The target is a DUF4314 domain-containing protein.

Target sequence: MNAKIVELLKRRYPAGTRVRLLKMEDPNPVPVGMLGTVEDVDDIGSLIVQWDNGRQLHVLHGIDEVEKIDS

Starting antibody Fv, numbered sequentially along each chain: VH: QVQLVQSGAEVKKPGSSVKVSCKASGGRFRLYIMNWVRQAPGQGLEWMGGIVPYNGITNYAQKFQGRVTITADKSTSTAYMELSSLRSEDTAVYYCARNLHPLYEGSHGMGVWGQGTTVTVSS VL: QSVLTQPPSASGTPGQRVTISCSGSSSIIGGYKINWYQQLPGTAPKLLIYDNNKRPSGVPDRFSGSKSGTSASLAISGLQSEDEADYYCAASKRGTIDTVFGGGIKLTVL

The predicted pose of the binder on its target:
């Protein structure tokens, strides 16, 4: 079951996917509305995101919220 | 200031099972990897496995695959490690250890340790 | 046998700088993050260094970590008698929950 969840996330968020942060529970988050690029989906169900402000901070699927954006 | 408090010492017979608990006070339990590490007398540290509490993803060291089960109860902020088919070689101190940083950082240093639970397996 | 190899022991005198090593394949040392743990006799381990070279809050700056090629190192400057302990390296890969410990090294302070 764990591998299926990660596989579905990798299909939904391939590397290069552009996202906007909607919600993040980290006590030190990037600002809501910040844009970033998905670099990978890891084996523990998080999105590895390079944010446009220079931070790299994961997004926890099922807790945090992002929306895909296009050009 | 997070603390991990483990259940008390256990004496077990070969062939039985043991379930050790690890209760976290403070912090955001669901956001941190919880690890289980054991140490036999006079021996080094040995990673047994870990769990991501918010989504239940686990992994186990190959040596323990099939004998260890790690679970977490978010409502009580408690992790559990159950080891079955006990042998005398399983006599050890068993630690729970939480990662220092939440999953957001991707770091894996175990920054918070329980006091350890001594499990003795003897006939 | 171990993915990470540490010498079994090391020694030093108070005030000295000592370096404790941890060896592995270039893929492990180069591709994984190295963490260091101190274990005083009769106590739980304590995290000294994470992500190769970062110190948790409360760890003195006389402890430092580095890695290169097939080796990772923990340096202890200004060695003190309370530094007599076992030291473990551990390797973890970003994006997994897997961790592997080295065999540990006993540091004796004269």
């Amino acid at each position: 079951m764990n591998a299926k969840i990660v596989e579905l996330l990798k299909r939904r968020y391939p590397a290069g996917t552009r996202v906007r942060l909607l919600k993040m529970e980290d006590p030190n988050p990037v600002p809501v509305g910040m844009l970033g690029t998905v670099e990978d989906v890891d084996d523990i169900g998080s999105l590895i995101v390079q944010w446009d402000n220079g931070r790299q901070l994961h997004v926890l699927h099922g807790i945090d919220e992002v929306e895909k954006i296009d050009s | 200031q997070v603390q991990l408090v483990q259940s008390g010492a256990e004496v077990k017979k070969p062939g039985s099972s043991v379930k050790v608990s690890c209760k976290a006070s403070g912090g955001r339990f669901r956001l941190y990897i919880m690890n289980w590490v054991r140490q036999a007398p006079g021996q080094g540290l040995e990673w047994m496995g870990g769990i991501v509490p918010y989504n239940g993803i686990t992994n186990y060291a190959q040596k323990f695959q099939g004998r260890v089960t790690i679970t977490a109860d978010k409502s009580t902020s408690t992790a559990y490690m159950e080891l079955s088919s006990l042998r005398s070689e399983d006599t050890a101190v068993y630690y729970c250890a939480r990662n220092l940083h939440p999953l957001y950082e991707g770091s894996h240093g175990m920054g918070v340790w329980g006091q350890g639970t001594t499990v003795t397996v003897s006939s | 046998q171990s993915v990470l190899t540490q010498p079994p022991s090391a020694s030093g005198t108070p005030g000295q700088r000592v370096t404790i090593s941890c060896s592995g394949s270039s893929s492990i040392i180069g591709g994984y993050k190295i963490n260091w743990y101190q274990q005083l006799p009769g106590t739980a381990p304590k995290l000294l260094i994470y992500d190769n070279n970062k110190r948790p809050s409360g760890v003195p700056d006389r402890f430092s970590g580095s890695k290169s090629g097939t080796s990772a190192s923990l340096a202890i400057s200004g060695l003190q008698s309370e530094d007599e302990a076992d030291y473990y390296c551990a390797a973890s890969k970003r994006g997994t929950i897997d961790t592997v410990f080295g065999g540990g090294i006993k540091l004796t302070v004269l």

All structures and binding effects here are computed predictions, and experiments might show something different.

What does heavy-chain H108Y do alongside light-chain I97L?

Prediction: The pair is expected to improve binding, and this mutant becomes the parent. Neither side chain at heavy-chain 108 keeps a steady hold on the target, and light-chain L97 rests against target I44 as isoleucine does. Light-chain R94 loses its hydrogen bond to target H58, so the contacts do not explain the gain.

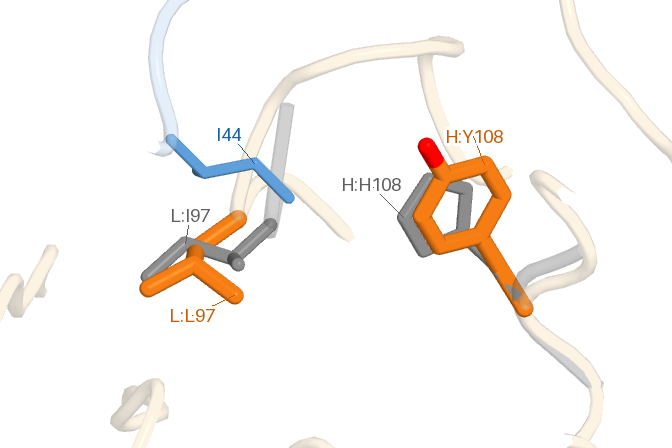
Light-chain I97L and heavy-chain H108Y are shown with target I44, with old side chains gray, new ones orange and target residues blue. Throughout, dashed lines are the polar contacts of just the one model drawn; the discussion ignores those that don't recur across predictions.

How does heavy-chain Y54Q/Y104L fare?

Prediction: Modelled affinity falls sharply, and the parent stays. In the parent, heavy-chain Y54 covers target L60 and I63, while Y104 lies among target M24, D26 and L60 and hydrogen-bonds to D64. The mutant cannot be placed reliably, possibly because it gives up both rings and their hydroxyls.

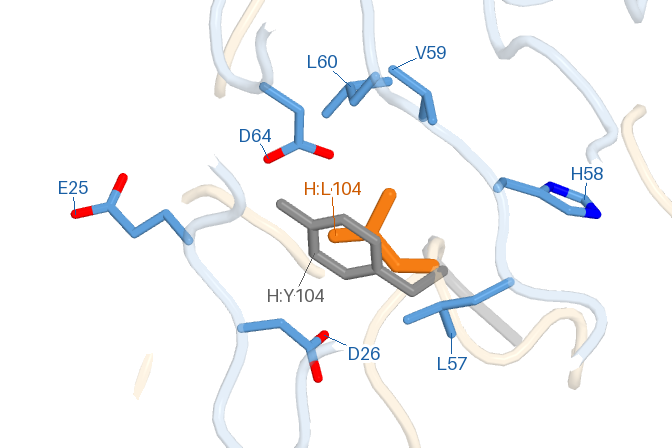
Heavy-chain Y104L is shown with target D26, H58, L60 and D64.

What follows from heavy-chain R30E/P102T/Y104A?

Prediction: Computed affinity rises, making this the new parent. Heavy-chain E30 loses arginine's salt bridge to target E25, but heavy-chain R28 takes it over. Threonine at 102 adds a hydrogen bond to target D26, and heavy-chain E105 pairs with target R55. Alanine at 104 gives up target D64 but keeps the backbone hydrogen bond to H58. The new polar contacts may offset the missing ring.

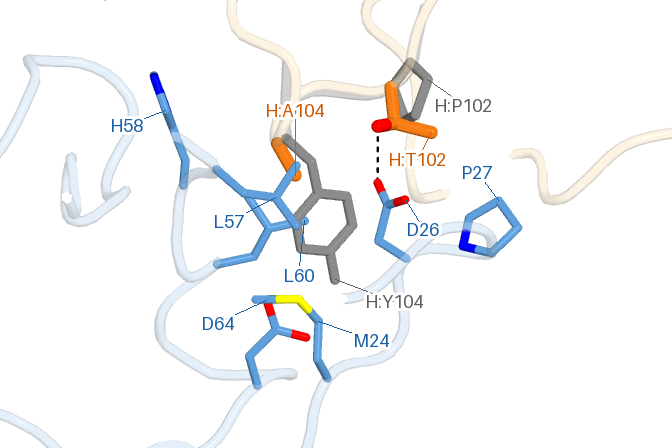
Heavy-chain P102T/Y104A is shown with target D26, P27, H58 and D64.

What about heavy-chain I57L/T102D?

Prediction: Binding is expected to be severely impaired, and no reliable complex emerges. The parent's heavy-chain I57 touches target N2 and I44, and its T102 hydrogen-bonds to target D26. An aspartate beside that acid could be repelled, although the leucine may also contribute.

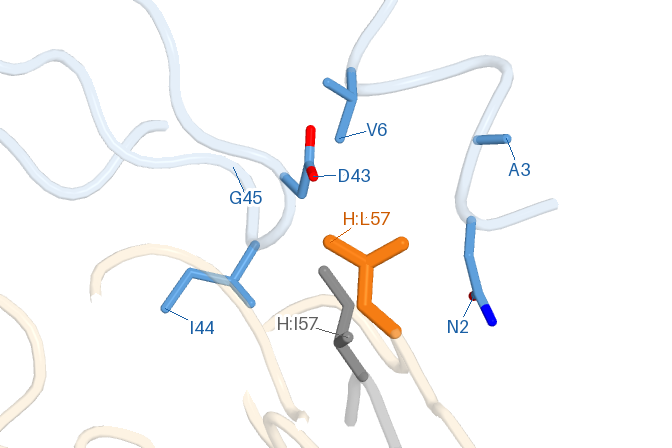
Heavy-chain I57L is shown with target N2 and I44.

How does heavy-chain R28H/Y54W/A104S compare with the parent?

Prediction: Modelled affinity falls. Histidine at 28 trades the salt bridge with target E25 for contact with P27. Tryptophan still covers target L60 and I63 but lacks tyrosine's hydrogen bond to the G45 backbone. Serine adds a bond to the target H58 backbone, apparently too little to compensate.

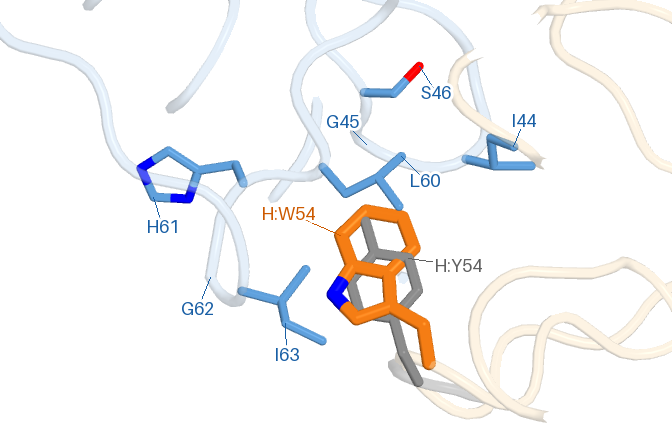
Heavy-chain Y54W is shown with target G45, L60, H61 and I63.

What happens with heavy-chain V52R/I57S?

Prediction: The pair is predicted to be highly damaging. Arginine keeps valine's contact with target I44 and gains a salt bridge to D43, but serine loses target N2 and only grazes I44. Heavy-chain Y54 also lets go of target G45 and L60. The new charge pair seems a poor exchange for this close fit.

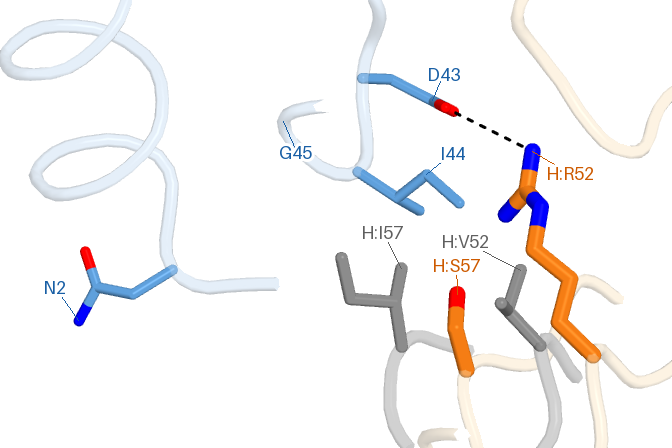
Heavy-chain V52R/I57S is shown with target N2, D43 and I44.

What is the effect of heavy-chain R28N/N55A/A104H?

Prediction: Computed affinity is about unchanged, so the parent stays. Histidine reaches further than alanine and hydrogen-bonds to target D26 and D64. The other replacements remove the salt bridge to target E25 and a hydrogen bond to the I44 backbone, so gains and losses may cancel.

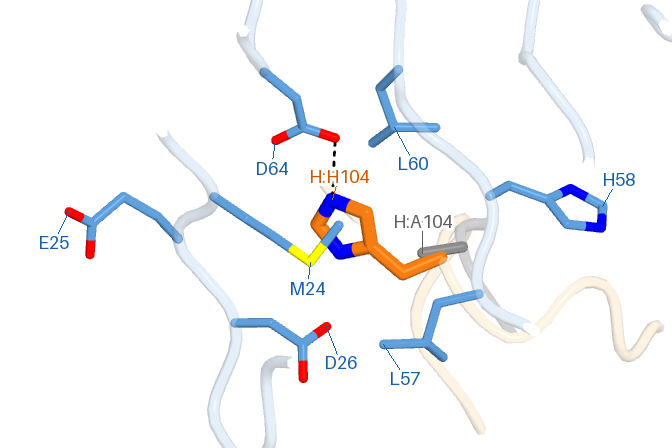
Heavy-chain A104H is shown with target M24, D26, L60 and D64.

What does heavy-chain A104L do alongside light-chain L97F?

Prediction: Expected affinity falls steeply, and the binding geometry is uncertain. The parent's alanine sits against target D26, L57 and H58, while its light-chain L97 brushes target I44. Either larger side chain might fit poorly, and leucine cannot hydrogen-bond to the nearby acids.

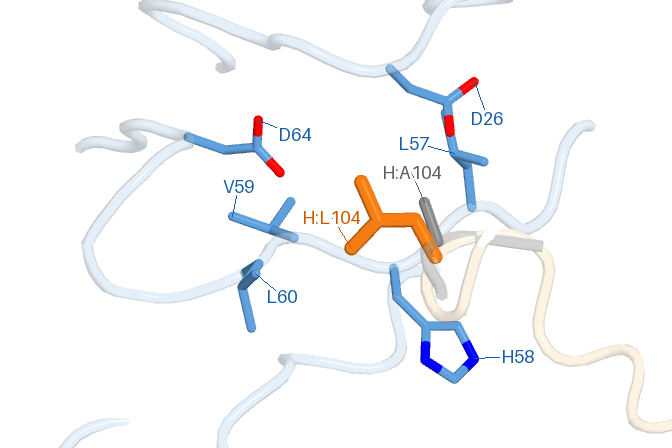
Heavy-chain A104L is shown with target D26, L57 and H58.

How does heavy-chain T102P/A104H fare?

Prediction: The pair is predicted to be advantageous and is carried forward in a new parent. The restored proline keeps contact with target P27 but loses threonine's hydrogen bond to D26. Histidine bonds to target D26 and D64 and nestles against M24 and L60. Its polar ring plausibly suits this partly acidic, partly oily site, here with heavy-chain R28 and N55 retained.

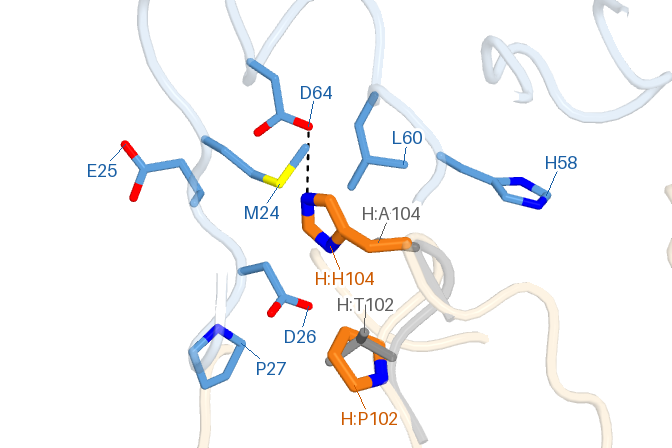
Heavy-chain T102P/A104H is shown with target D26, P27, L60 and D64.

What follows from heavy-chain Y54K/L103I?

Prediction: Modelled binding is greatly impaired. Isoleucine meets target L60 as leucine does, but lysine retains only target I63, losing tyrosine's contacts with G45 and L60. Heavy-chain V52 and N55 also release target I44, suggesting that the ring helps seat the CDR-H2 loop.

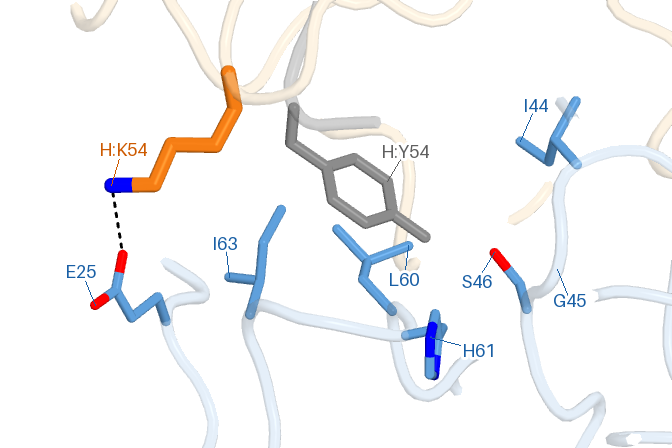
Heavy-chain Y54K is shown with target G45, L60 and I63.

What about heavy-chain H104F with light-chain G95R?

Prediction: The combination is expected to be very damaging, and it yields no trustworthy placement. Phenylalanine cannot reproduce histidine's hydrogen bonds to target D26 and D64. Light-chain G95 bonds backbone to backbone with target D43, perhaps in a conformation that arginine adopts less easily. Either replacement could be responsible.

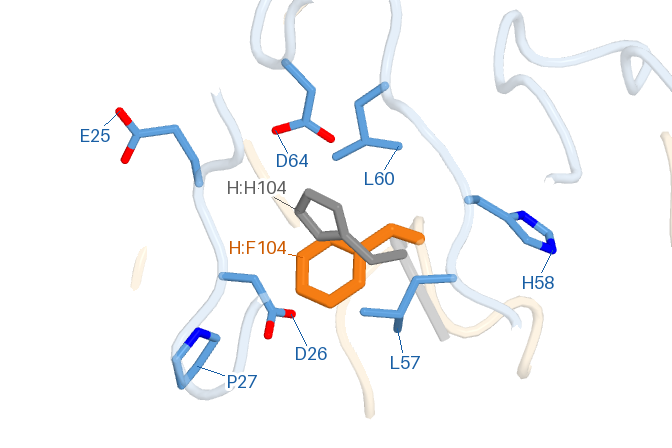
Heavy-chain H104F is shown with target D26, L60 and D64.

What happens when heavy-chain H104N joins light-chain L97T?

Prediction: Computed affinity falls a long way. Asparagine keeps the hydrogen bond to target D26 but loses D64 and M24. Threonine only skims target I44, where leucine fits closely. Both smaller side chains may leave their sites underfilled.

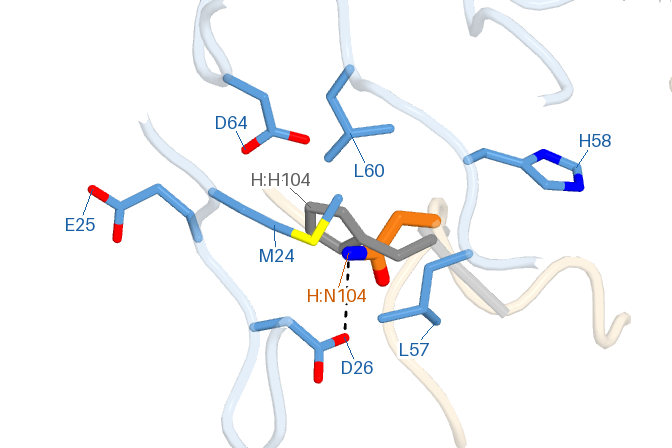
Heavy-chain H104N is shown with target M24, D26 and D64.

How does heavy-chain E105S/G106P compare with the parent?

Prediction: The pair is predicted to be tolerated, with no clear gain, and is not kept. Serine removes a negative charge near target D26, and proline meets target H58 more fully than glycine. Heavy-chain P102 loses target P27, however, which may offset these changes.

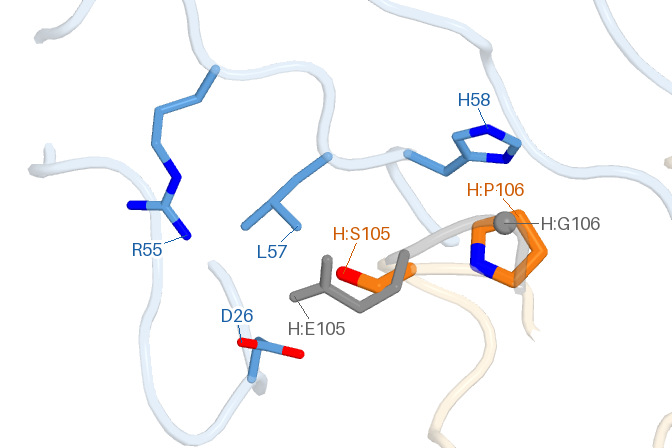
Heavy-chain E105S/G106P is shown with target D26, L57 and H58.

What is the effect of heavy-chain R28N/L31I?

Prediction: Modelled affinity holds roughly steady, and the parent stays. Asparagine gives up the salt bridge to target E25, while the nonpolar contact from heavy-chain 31 moves from target I63 to L60. That salt bridge appears dispensable in this setting.

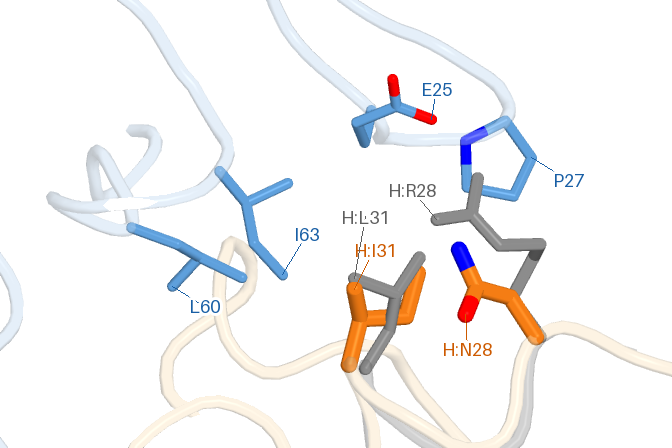
Heavy-chain R28N/L31I is shown with target E25, L60 and I63.

What does heavy-chain L103W/H104K do?

Prediction: It is expected to impair binding severely. Tryptophan extends beyond target L60 to I44 and S46, and lysine forms a salt bridge with target D64 but loses histidine's contacts with M24 and D26. Heavy-chain Y54 also loses its bond to target G45, so the new contacts may come at the expense of the existing fit.

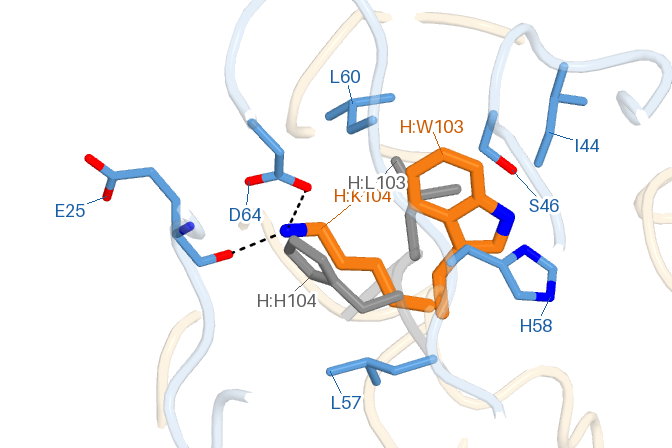
Heavy-chain L103W/H104K is shown with target I44, S46, L60 and D64.

How does heavy-chain Y54I/H104I/E105V fare?

Prediction: Computed affinity falls markedly, with no dependable structure to inspect. Valine removes the like charge near target D26, but the isoleucine side chains cannot supply the parent's hydrogen bonds to target G45, D26 and D64. That cost probably outweighs any relief.

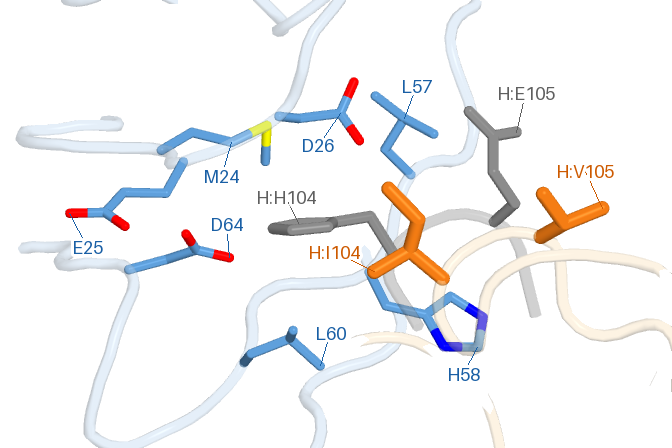
Heavy-chain H104I/E105V is shown with target D26, H58 and D64.

What follows from heavy-chain V52Y/P102L/H104L?

Prediction: The set is predicted to be strongly damaging, and its position on the target is unresolved. In the parent, these residues meet target I44, P27 and the D26 and D64 acids, respectively. Crowding by tyrosine, a looser loop without proline and the loss of histidine's hydrogen bonds are all possible causes.

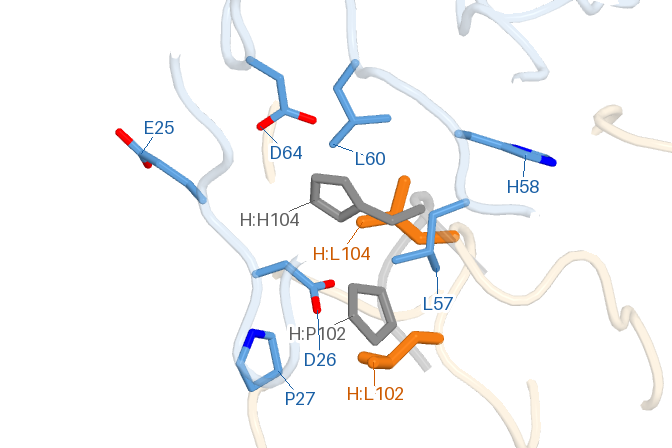
Heavy-chain P102L/H104L is shown with target D26, P27 and D64.

The best design overall is the parent produced by heavy-chain T102P/A104H. Relative to the start, it carries heavy-chain R30E/Y104H/H108Y and light-chain I97L. Its predicted binding is far better, and its interface is modelled with confidence.

Final sequence: VH: QVQLVQSGAEVKKPGSSVKVSCKASGGRFELYIMNWVRQAPGQGLEWMGGIVPYNGITNYAQKFQGRVTITADKSTSTAYMELSSLRSEDTAVYYCARNLHPLHEGSYGMGVWGQGTTVTVSS VL: QSVLTQPPSASGTPGQRVTISCSGSSSIIGGYKINWYQQLPGTAPKLLIYDNNKRPSGVPDRFSGSKSGTSASLAISGLQSEDEADYYCAASKRGTLDTVFGGGIKLTVL

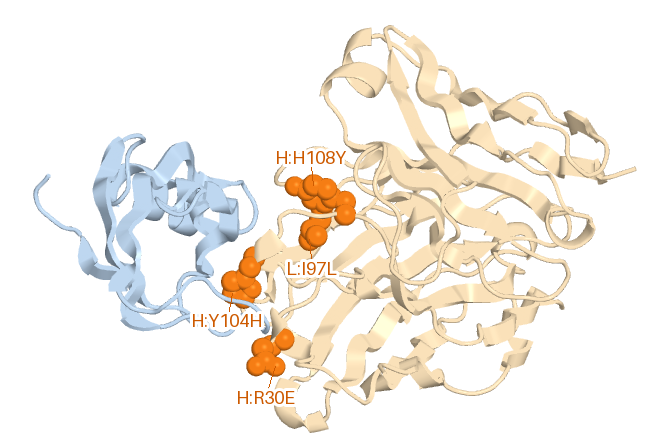
The whole final complex is shown with the target pale blue, the binder pale orange and side chains that differ from the start as orange spheres.

For this target, the predictions favor nonpolar contact around I44, L60 and I63, combined with well-placed hydrogen bonds. At heavy-chain 104 they favor histidine, which bonds to target D26 and D64 while its backbone pairs with H58. Tyrosine and alanine also support a complex, so histidine is not essential. At heavy-chain 54 they favor tyrosine, which covers target L60 and I63 and bonds to the G45 backbone. Every mutant that replaces it fares worse.

Around target I44, the preferred side chains are moderately sized and aliphatic: heavy-chain V52 and I57 and light-chain L97. Heavy-chain N55 and light-chain G95 bond to the target backbone there, while heavy-chain P102 and L103 rest on target P27 and L60. Heavy-chain 28, 31, 105 and 106 appear more permissive.

The predictions disfavor mutants with large, purely nonpolar side chains at heavy-chain 104, and those with lysine, asparagine or serine there also lose ground. They likewise argue against an acid at heavy-chain 102 and against bulky or polar substitutes for the aliphatic residues around target I44. Because every mutant combines replacements, each preference for a single position remains an inference.